Mutating a minibinder against a Claviceps hemerythrin-like protein

The starting design was a 73-residue minibinder that laid two helices against a largely helical patch on its target, a hemerythrin-like domain-containing protein from Claviceps. All structures and outcomes here came from computation, and none was measured in the lab.

Target sequence: MARESTPPHQNGDHMSDREYTIFNRLAETMEQYHDYFRRNYDFIYNAARTSRRPRHLTEEEFLLSAISLVDEINGHHTTEETHIFPHLATRMPEFDSRRGQLVQQHAVIHRGLVDFEDYVQDCLNGQVLEMDVLREKMDSWGSALMQHMDEEVRMLKADRMIRIWTKDEMQHLPI

Starting binder sequence: MDLENMSLEELKELLQELIQQYFKAMFKLVRSSDDDGHEDFKARREIHRVMARIFREIQIVMYMIQVLEAEEQ

Co-folded model of the target and the binder:
Amino acid sequence: MARESTPPHQNGDHMSDREYTIFNRLAETMEQYHDYFRRNYDFIYNAARTSRRPRHLTEEEFLLSAISLVDEINGHHTTEETHIFPHLATRMPEFDSRRGQLVQQHAVIHRGLVDFEDYVQDCLNGQVLEMDVLREKMDSWGSALMQHMDEEVRMLKADRMIRIWTKDEMQHLPI
Amino acid sequence: MDLENMSLEELKELLQELIQQYFKAMFKLVRSSDDDGHEDFKARREIHRVMARIFREIQIVMYMIQVLEAEEQ
Repeated sequence: MARESTPPHQNGDHMSDREYTIFNRLAETMEQYHDYFRRNYDFIYNAARTSRRPRHLTEEEFLLSAISLVDEINGHHTTEETHIFPHLATRMPEFDSRRGQLVQQHAVIHRGLVDFEDYVQDCLNGQVLEMDVLREKMDSWGSALMQHMDEEVRMLKADRMIRIWTKDEMQHLPI
Repeated sequence: MDLENMSLEELKELLQELIQQYFKAMFKLVRSSDDDGHEDFKARREIHRVMARIFREIQIVMYMIQVLEAEEQ
């Protein structure tokens, strides 16, 4: 899939297309991950909300897709906290591991994911799947995830990053 | 992989490489999902298994770095 082009100067006057690409790089990368998480969350949530599992998946396959989403979100957040956020935190306090808003949001999401995963595993091990319960478990972390994803991308947009980093520094930031 | 003979600096370099591999696998997963609304469940699960293996290696290397840094104190 080709990356969608971003209109010139969308996030700032006097920024060339080349500069915009450099300064918006992290935001665009994170948005691709986030779009994947949104689609997979919506896929599972809509099945739970309507009590209608997609016809092409067995119940086991459906539940395993939920486990995969949990693991992918947790792994993504862990690698961000370990590798990405520490570099950003040198100049952007929102990414600080101790007081940073984004790491605190990861913790809230993780707690909800633990509870959700426990239920899904119980169902894989023989408990009868009840779609209303699955939906309620998803409600406990879903809006927190969506708000977190929007805020993370907003903090990384070109119009903000150009004020904090040089072009050379942007190209050496991890991701 | 012989992690017990690696220096702290070698472990830090390995960690960066593993994280890059993890993100590349995640990109592959994201792109494969975009192409097909009924994407092959087996294909997604296989990429997920690769990601899980890489993530376990990341956790092990992170632990070893933590131990070595504590010993320097």

The binder's first helix ran along the target, with Ile19, Tyr22 and Phe23 lying against the stretch from Gly75 to Ile84. Further along, binder Met26, Leu29 and Val30 gathered around the target's Tyr33 and Tyr36, and Asp34 formed a salt bridge with target Arg39. The second helix supplied polar contacts through Arg44, Arg45 and His48, while its Phe55 and Met62 rested against the target's Gly75, Thr78 and Thr82. Each trial put one binder mutation into the best design so far and was compared with that design.

Trial 1 made F27L, and predicted binding was essentially unchanged. On the binder's first helix, Phe27 had only grazed the target's Gln32 and Tyr33, whereas leucine settled against Tyr33. Binder Met26 also picked up target His76, while Leu29 lost target Glu72. These small exchanges brought no net benefit, and the starting design stayed.

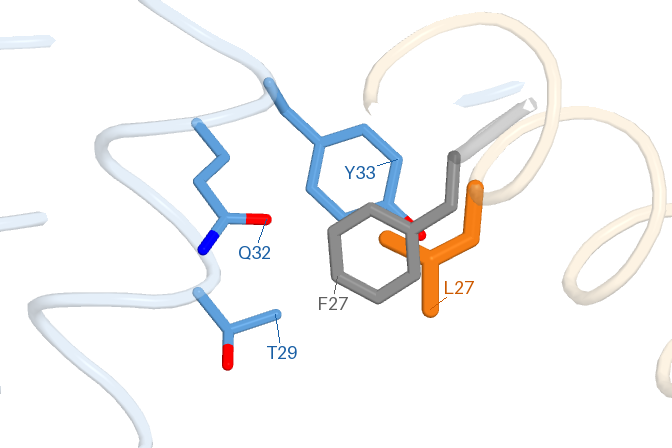
F27L beside target Thr29, Gln32 and Tyr33, with the old side chain in gray, the new one in orange and target residues in blue. Each close-up shows one of several predicted models, with close polar atoms joined by dashes; the text goes by what most predictions agree on, which may be fewer bonds.

In trial 2, H48M gave a predicted loss. His48, on the second helix, had sat against the target's Ser68 and Asp71 and hydrogen-bonded to Asp71. Methionine cannot offer a comparable bond to a carboxylate, which may explain the result, but the mutant could not be modelled reliably enough to say where it went. Histidine was retained.

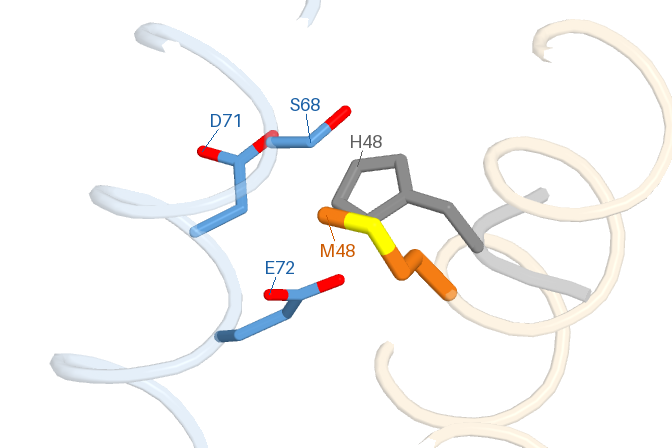
H48M with target Ser68, Asp71 and Glu72.

D35E, in trial 3, made no real difference to predicted binding. This position lies in the loop between the binder's helices, and neither aspartate nor the longer glutamate held a consistent contact with the target. The mutation was dropped.

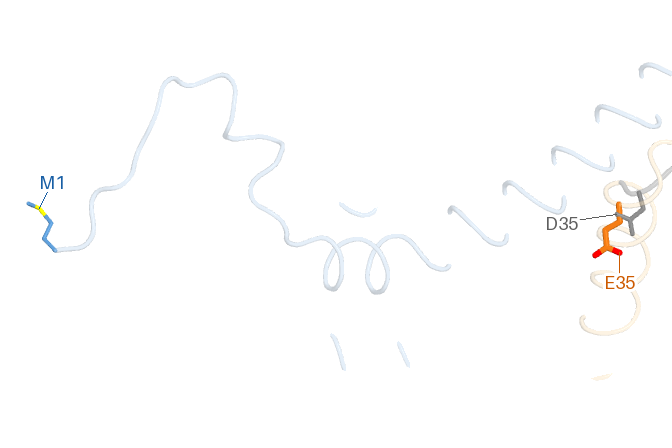
D35E with target Met1.

Trial 4 introduced M26H, and predicted binding improved. Met26, on the first helix, had nestled among the target's Tyr33, Tyr36 and Phe37. Histidine kept Tyr33 and Phe37, gave up Tyr36 and reached target Glu72 with a hydrogen bond. A ring that can both lie against aromatics and donate to an acid plausibly suits this mixed site. The gain came even though binder Leu29 lost Glu72 and Asp34 lost its salt bridge to target Arg39. M26H was carried forward.

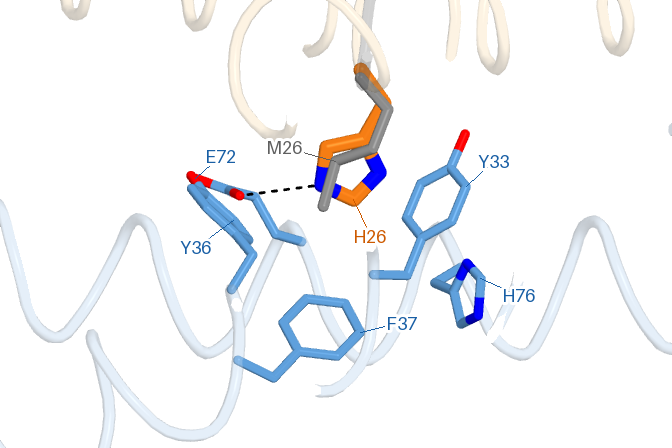
M26H among target Tyr33, Tyr36, Phe37, Glu72 and His76.

With I19S, trial 5 produced a large predicted gain. Ile19, earlier on the same helix, had touched the target's Thr79, Thr82 and His83. Serine stayed against Thr79 and His83 and hydrogen-bonded to Thr82. Those neighbors are all polar, so a small hydroxyl group probably matches them better than a branched hydrocarbon does.

The effects also spread. Binder Gln16 gained a hydrogen bond to the backbone of target Thr82, Phe23 reached target Glu80, and the Asp34 salt bridge returned, while binder Phe41 and His48 lost target Glu61 and Ser68, respectively. The smaller residue may have let the helix reseat, so the serine's own bond need not be the whole explanation. The design with M26H and I19S became the best design so far.

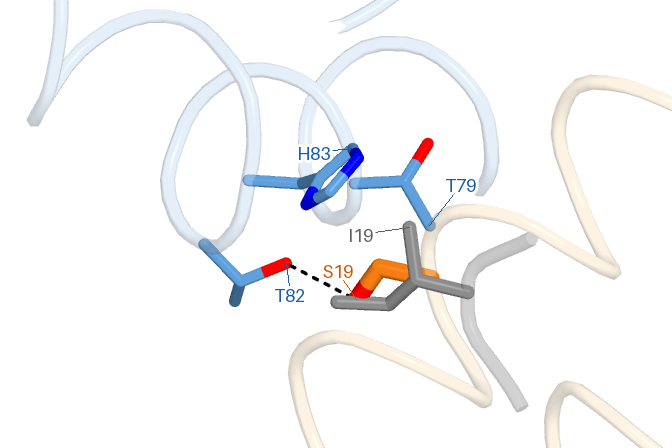
I19S next to target Thr79, Thr82 and His83.

Trial 6 tested Q16D, with predicted binding about the same. Gln16, on the first helix, had hydrogen-bonded to the target's Thr82 backbone and to His83, and also leaned against His83. The shorter aspartate kept only the His83 bond, while binder Phe27 gained target Thr29. The Thr82 backbone bond therefore seemed dispensable, but there was no reason to replace glutamine.

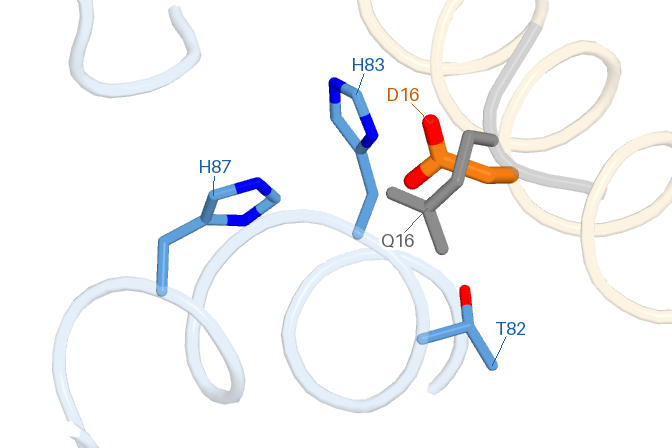
Q16D with target Thr82, His83 and His87.

For D34L in trial 7, the outcome was neither a predicted gain nor a loss. Asp34, at the end of the first helix, gave up its salt bridge with target Arg39, and leucine merely brushed Gln32 and Arg39. Salt bridges at an interface's edge often contribute little because water competes for both charges, which may apply here. Aspartate stayed.

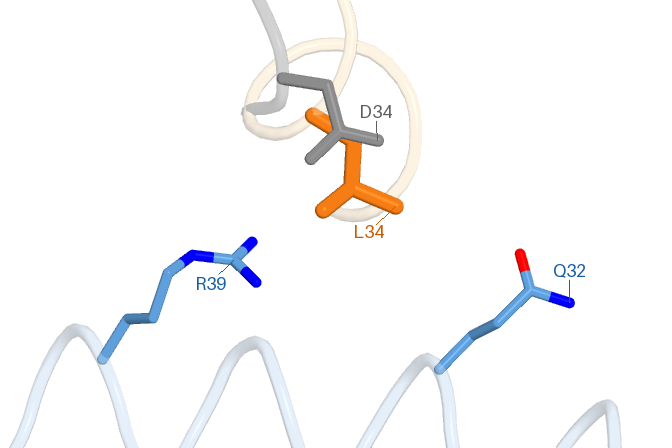
D34L near target Gln32 and Arg39.

Trial 8 made F23M and gave a predicted gain. In the middle of the first helix, Phe23 had pressed against the target's Tyr33, His76, Thr79, Glu80 and Ile84. Methionine kept Thr79, Ile84 and a backbone hydrogen bond with Tyr33, but traded the remaining contacts for His83 and Ile175, the latter in a target loop. Binder Phe27 also gained target Thr29. A flexible nonpolar chain may follow this pocket's shape better than a rigid ring. F23M joined M26H and I19S in the best design so far.

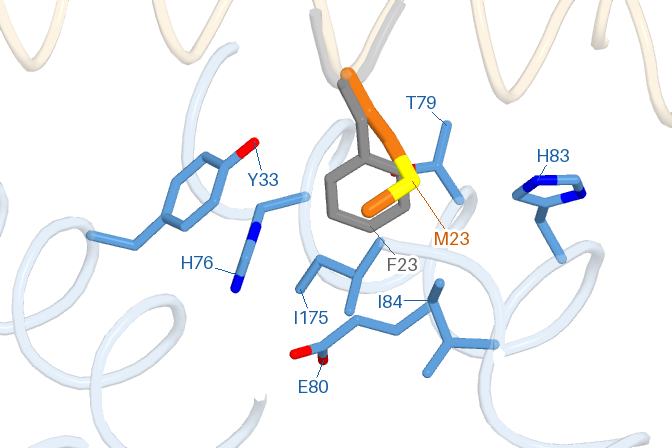
F23M among target Tyr33, His76, Thr79, Glu80, His83, Ile84 and Ile175.

Trial 9 returned to F27L in this background, and predicted binding held level. Binder Phe27 now lay against the target's Thr29, Gln32 and Tyr33, and leucine kept Thr29 and Tyr33. An aromatic ring did not appear necessary, though leucine offered no advantage and was not adopted.

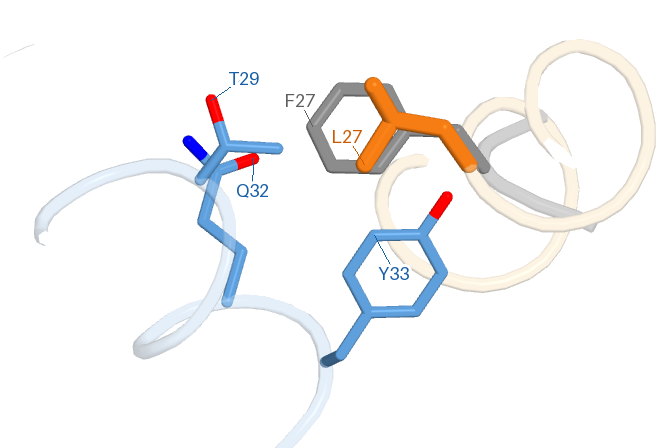
F27L with target Thr29, Gln32 and Tyr33.

M23H, in trial 10, caused a large predicted loss. Histidine kept the backbone bond with target Tyr33 and the contacts with Thr79 and Ile84, and added hydrogen bonds to Tyr33 and Thr79. However, it lost methionine's contacts with His83 and Ile175. The new bonds probably could not repay the cost of burying a rigid, polar ring beside a target isoleucine. Met23 remained.

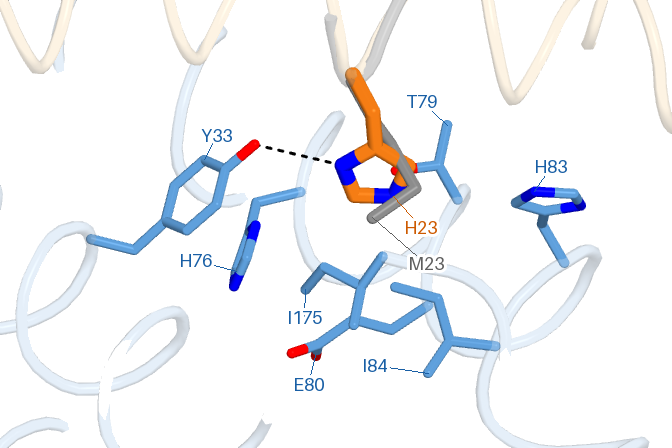
M23H among target Tyr33, His76, Thr79, Glu80, His83, Ile84 and Ile175.

Trial 11 repeated D34L, now with Met23 present, and left predicted binding unchanged. The salt bridge to target Arg39 again gave way to a glancing contact, supporting the idea that this charge pair mattered little. The mutation was not kept.

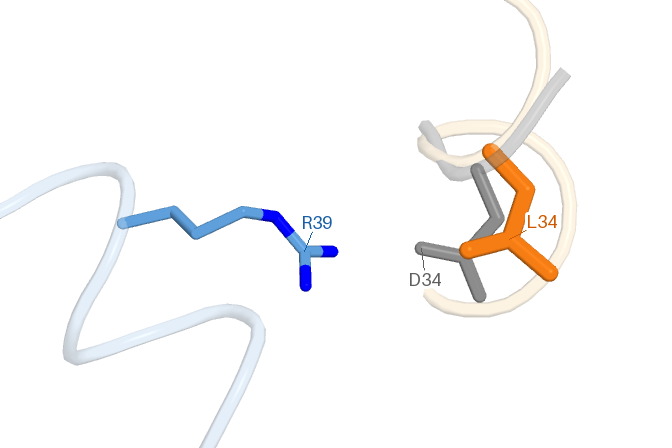
D34L beside target Arg39.

In trial 12, M23Y reduced predicted binding. Tyrosine kept the backbone bond with target Tyr33 and sat much as phenylalanine had, against Tyr33, His76, Glu80 and Ile84, while losing Thr79, His83 and Ile175. Phenylalanine, histidine and tyrosine had now all fared worse than methionine, suggesting that this pocket prefers a pliable chain to a ring. Met23 was retained.

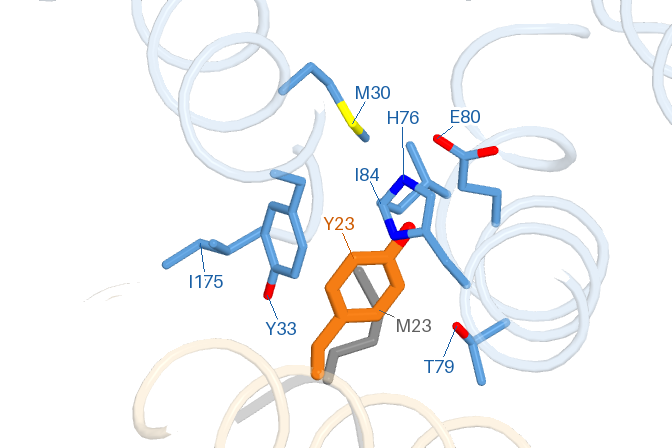
M23Y with target Met30, Tyr33, His76, Thr79, Glu80, Ile84 and Ile175.

Trial 13 made R45I, with no appreciable change in predicted binding. Arg45, on the second helix, had hydrogen-bonded to target Ser68 in the starting design but by now had no persistent partner. Isoleucine found none either, so the swap was set aside.

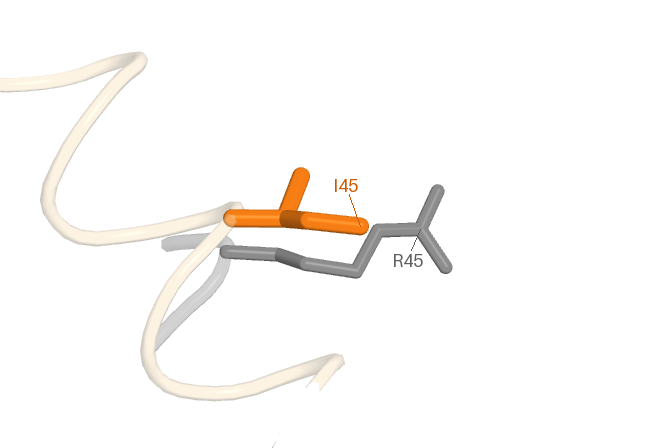
R45I, with no target residue close enough to be drawn.

A predicted loss followed Y22L in trial 14. Tyr22, on the first helix, had covered the target's Gly75 and Thr79. Leucine touched the same residues, although binder Met62 lost target Thr78. The local contacts alone do not explain the result. Glycine leaves a flat patch on a helix, and a broad ring may cover it better while supporting the neighboring binder helix. Tyrosine stayed.

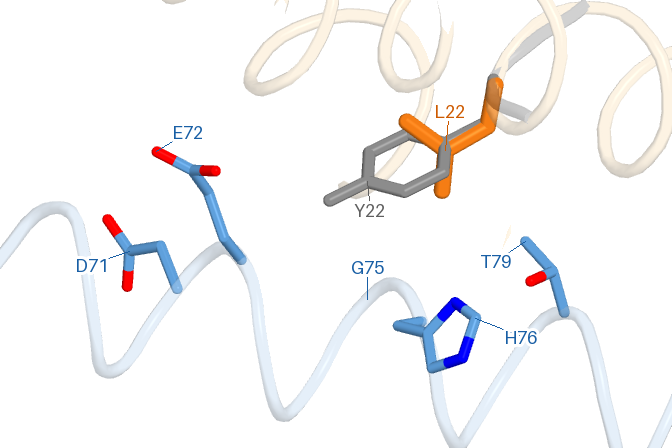
Y22L with target Asp71, Glu72, Gly75, His76 and Thr79.

Trial 15 reversed a charge with D34K, and predicted binding was about the same. Lysine lost the salt bridge and only skimmed target Arg39. With acidic, nonpolar and basic side chains all faring alike, binder position 34 seemed largely indifferent to chemistry. Asp34 was left in place.

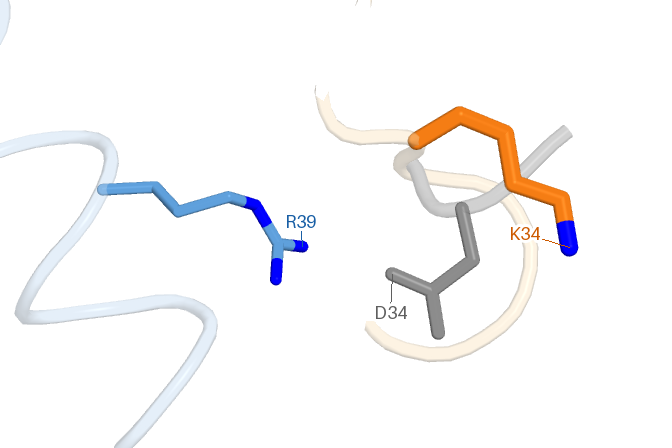
D34K beside target Arg39.

F27M, in trial 16, had a neutral effect on predicted binding. Methionine kept phenylalanine's contacts with target Gln32 and Tyr33 but let go of Thr29. Together with the leucine results, this suggested that several sizeable nonpolar side chains can serve here. Phe27 was kept.

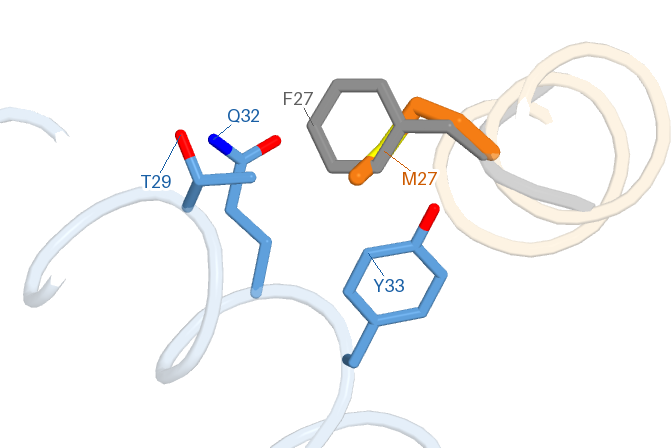
F27M with target Thr29, Gln32 and Tyr33.

Trial 17 made Q16S, and predicted binding did not shift noticeably. Serine lost glutamine's bond to the target's Thr82 backbone but hydrogen-bonded to His83, including through a backbone contact. Binder Leu29 also lost target Tyr36. Every residue tried at position 16 bonded to His83, which may be why they fared alike. Gln16 remained.

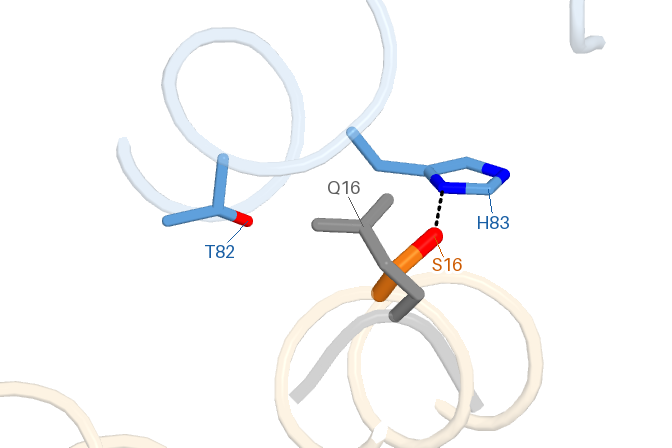
Q16S next to target Thr82 and His83.

The best design overall was the one from trial 8, carrying I19S, F23M and M26H. It showed a large predicted gain over the start, and its interface was modelled with confidence.

Final binder sequence: MDLENMSLEELKELLQELSQQYMKAHFKLVRSSDDDGHEDFKARREIHRVMARIFREIQIVMYMIQVLEAEEQ

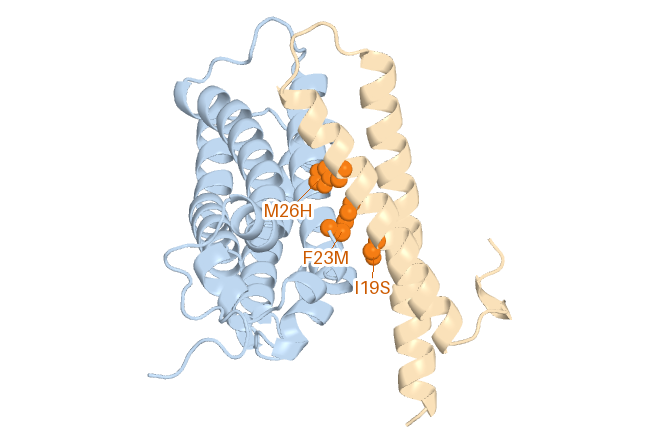
The whole final complex, with the target in pale blue, the binder in pale orange and the side chains that differ from the start as orange spheres.

For this target, the predictions favor an interface carried mainly by binder positions 19, 22, 23 and 26 on the first helix. They favor a small hydrogen-bonding residue such as serine at 19, facing target Thr82, and tyrosine at 22, over Gly75 and Thr79. At 23 they favor flexible, nonpolar methionine reaching target His83, Ile84 and Ile175, and at 26 a histidine that lies against Tyr33 and Phe37 while bonding to Glu72. Binder Val30, Phe55 and Met62 supplied supporting nonpolar contacts throughout the comparison of start and finish, but were never varied.

There appears to be more freedom at binder position 16 among polar residues that reach target His83, and at 27 among larger nonpolar ones. The changes tried at 34, 35 and 45 made little difference. The predictions argue against rings at 23, especially histidine, and against leucine at 22 or a return to isoleucine at 19. Methionine at 48 was also disfavored, though that result came from the starting design and its structural cause was uncertain.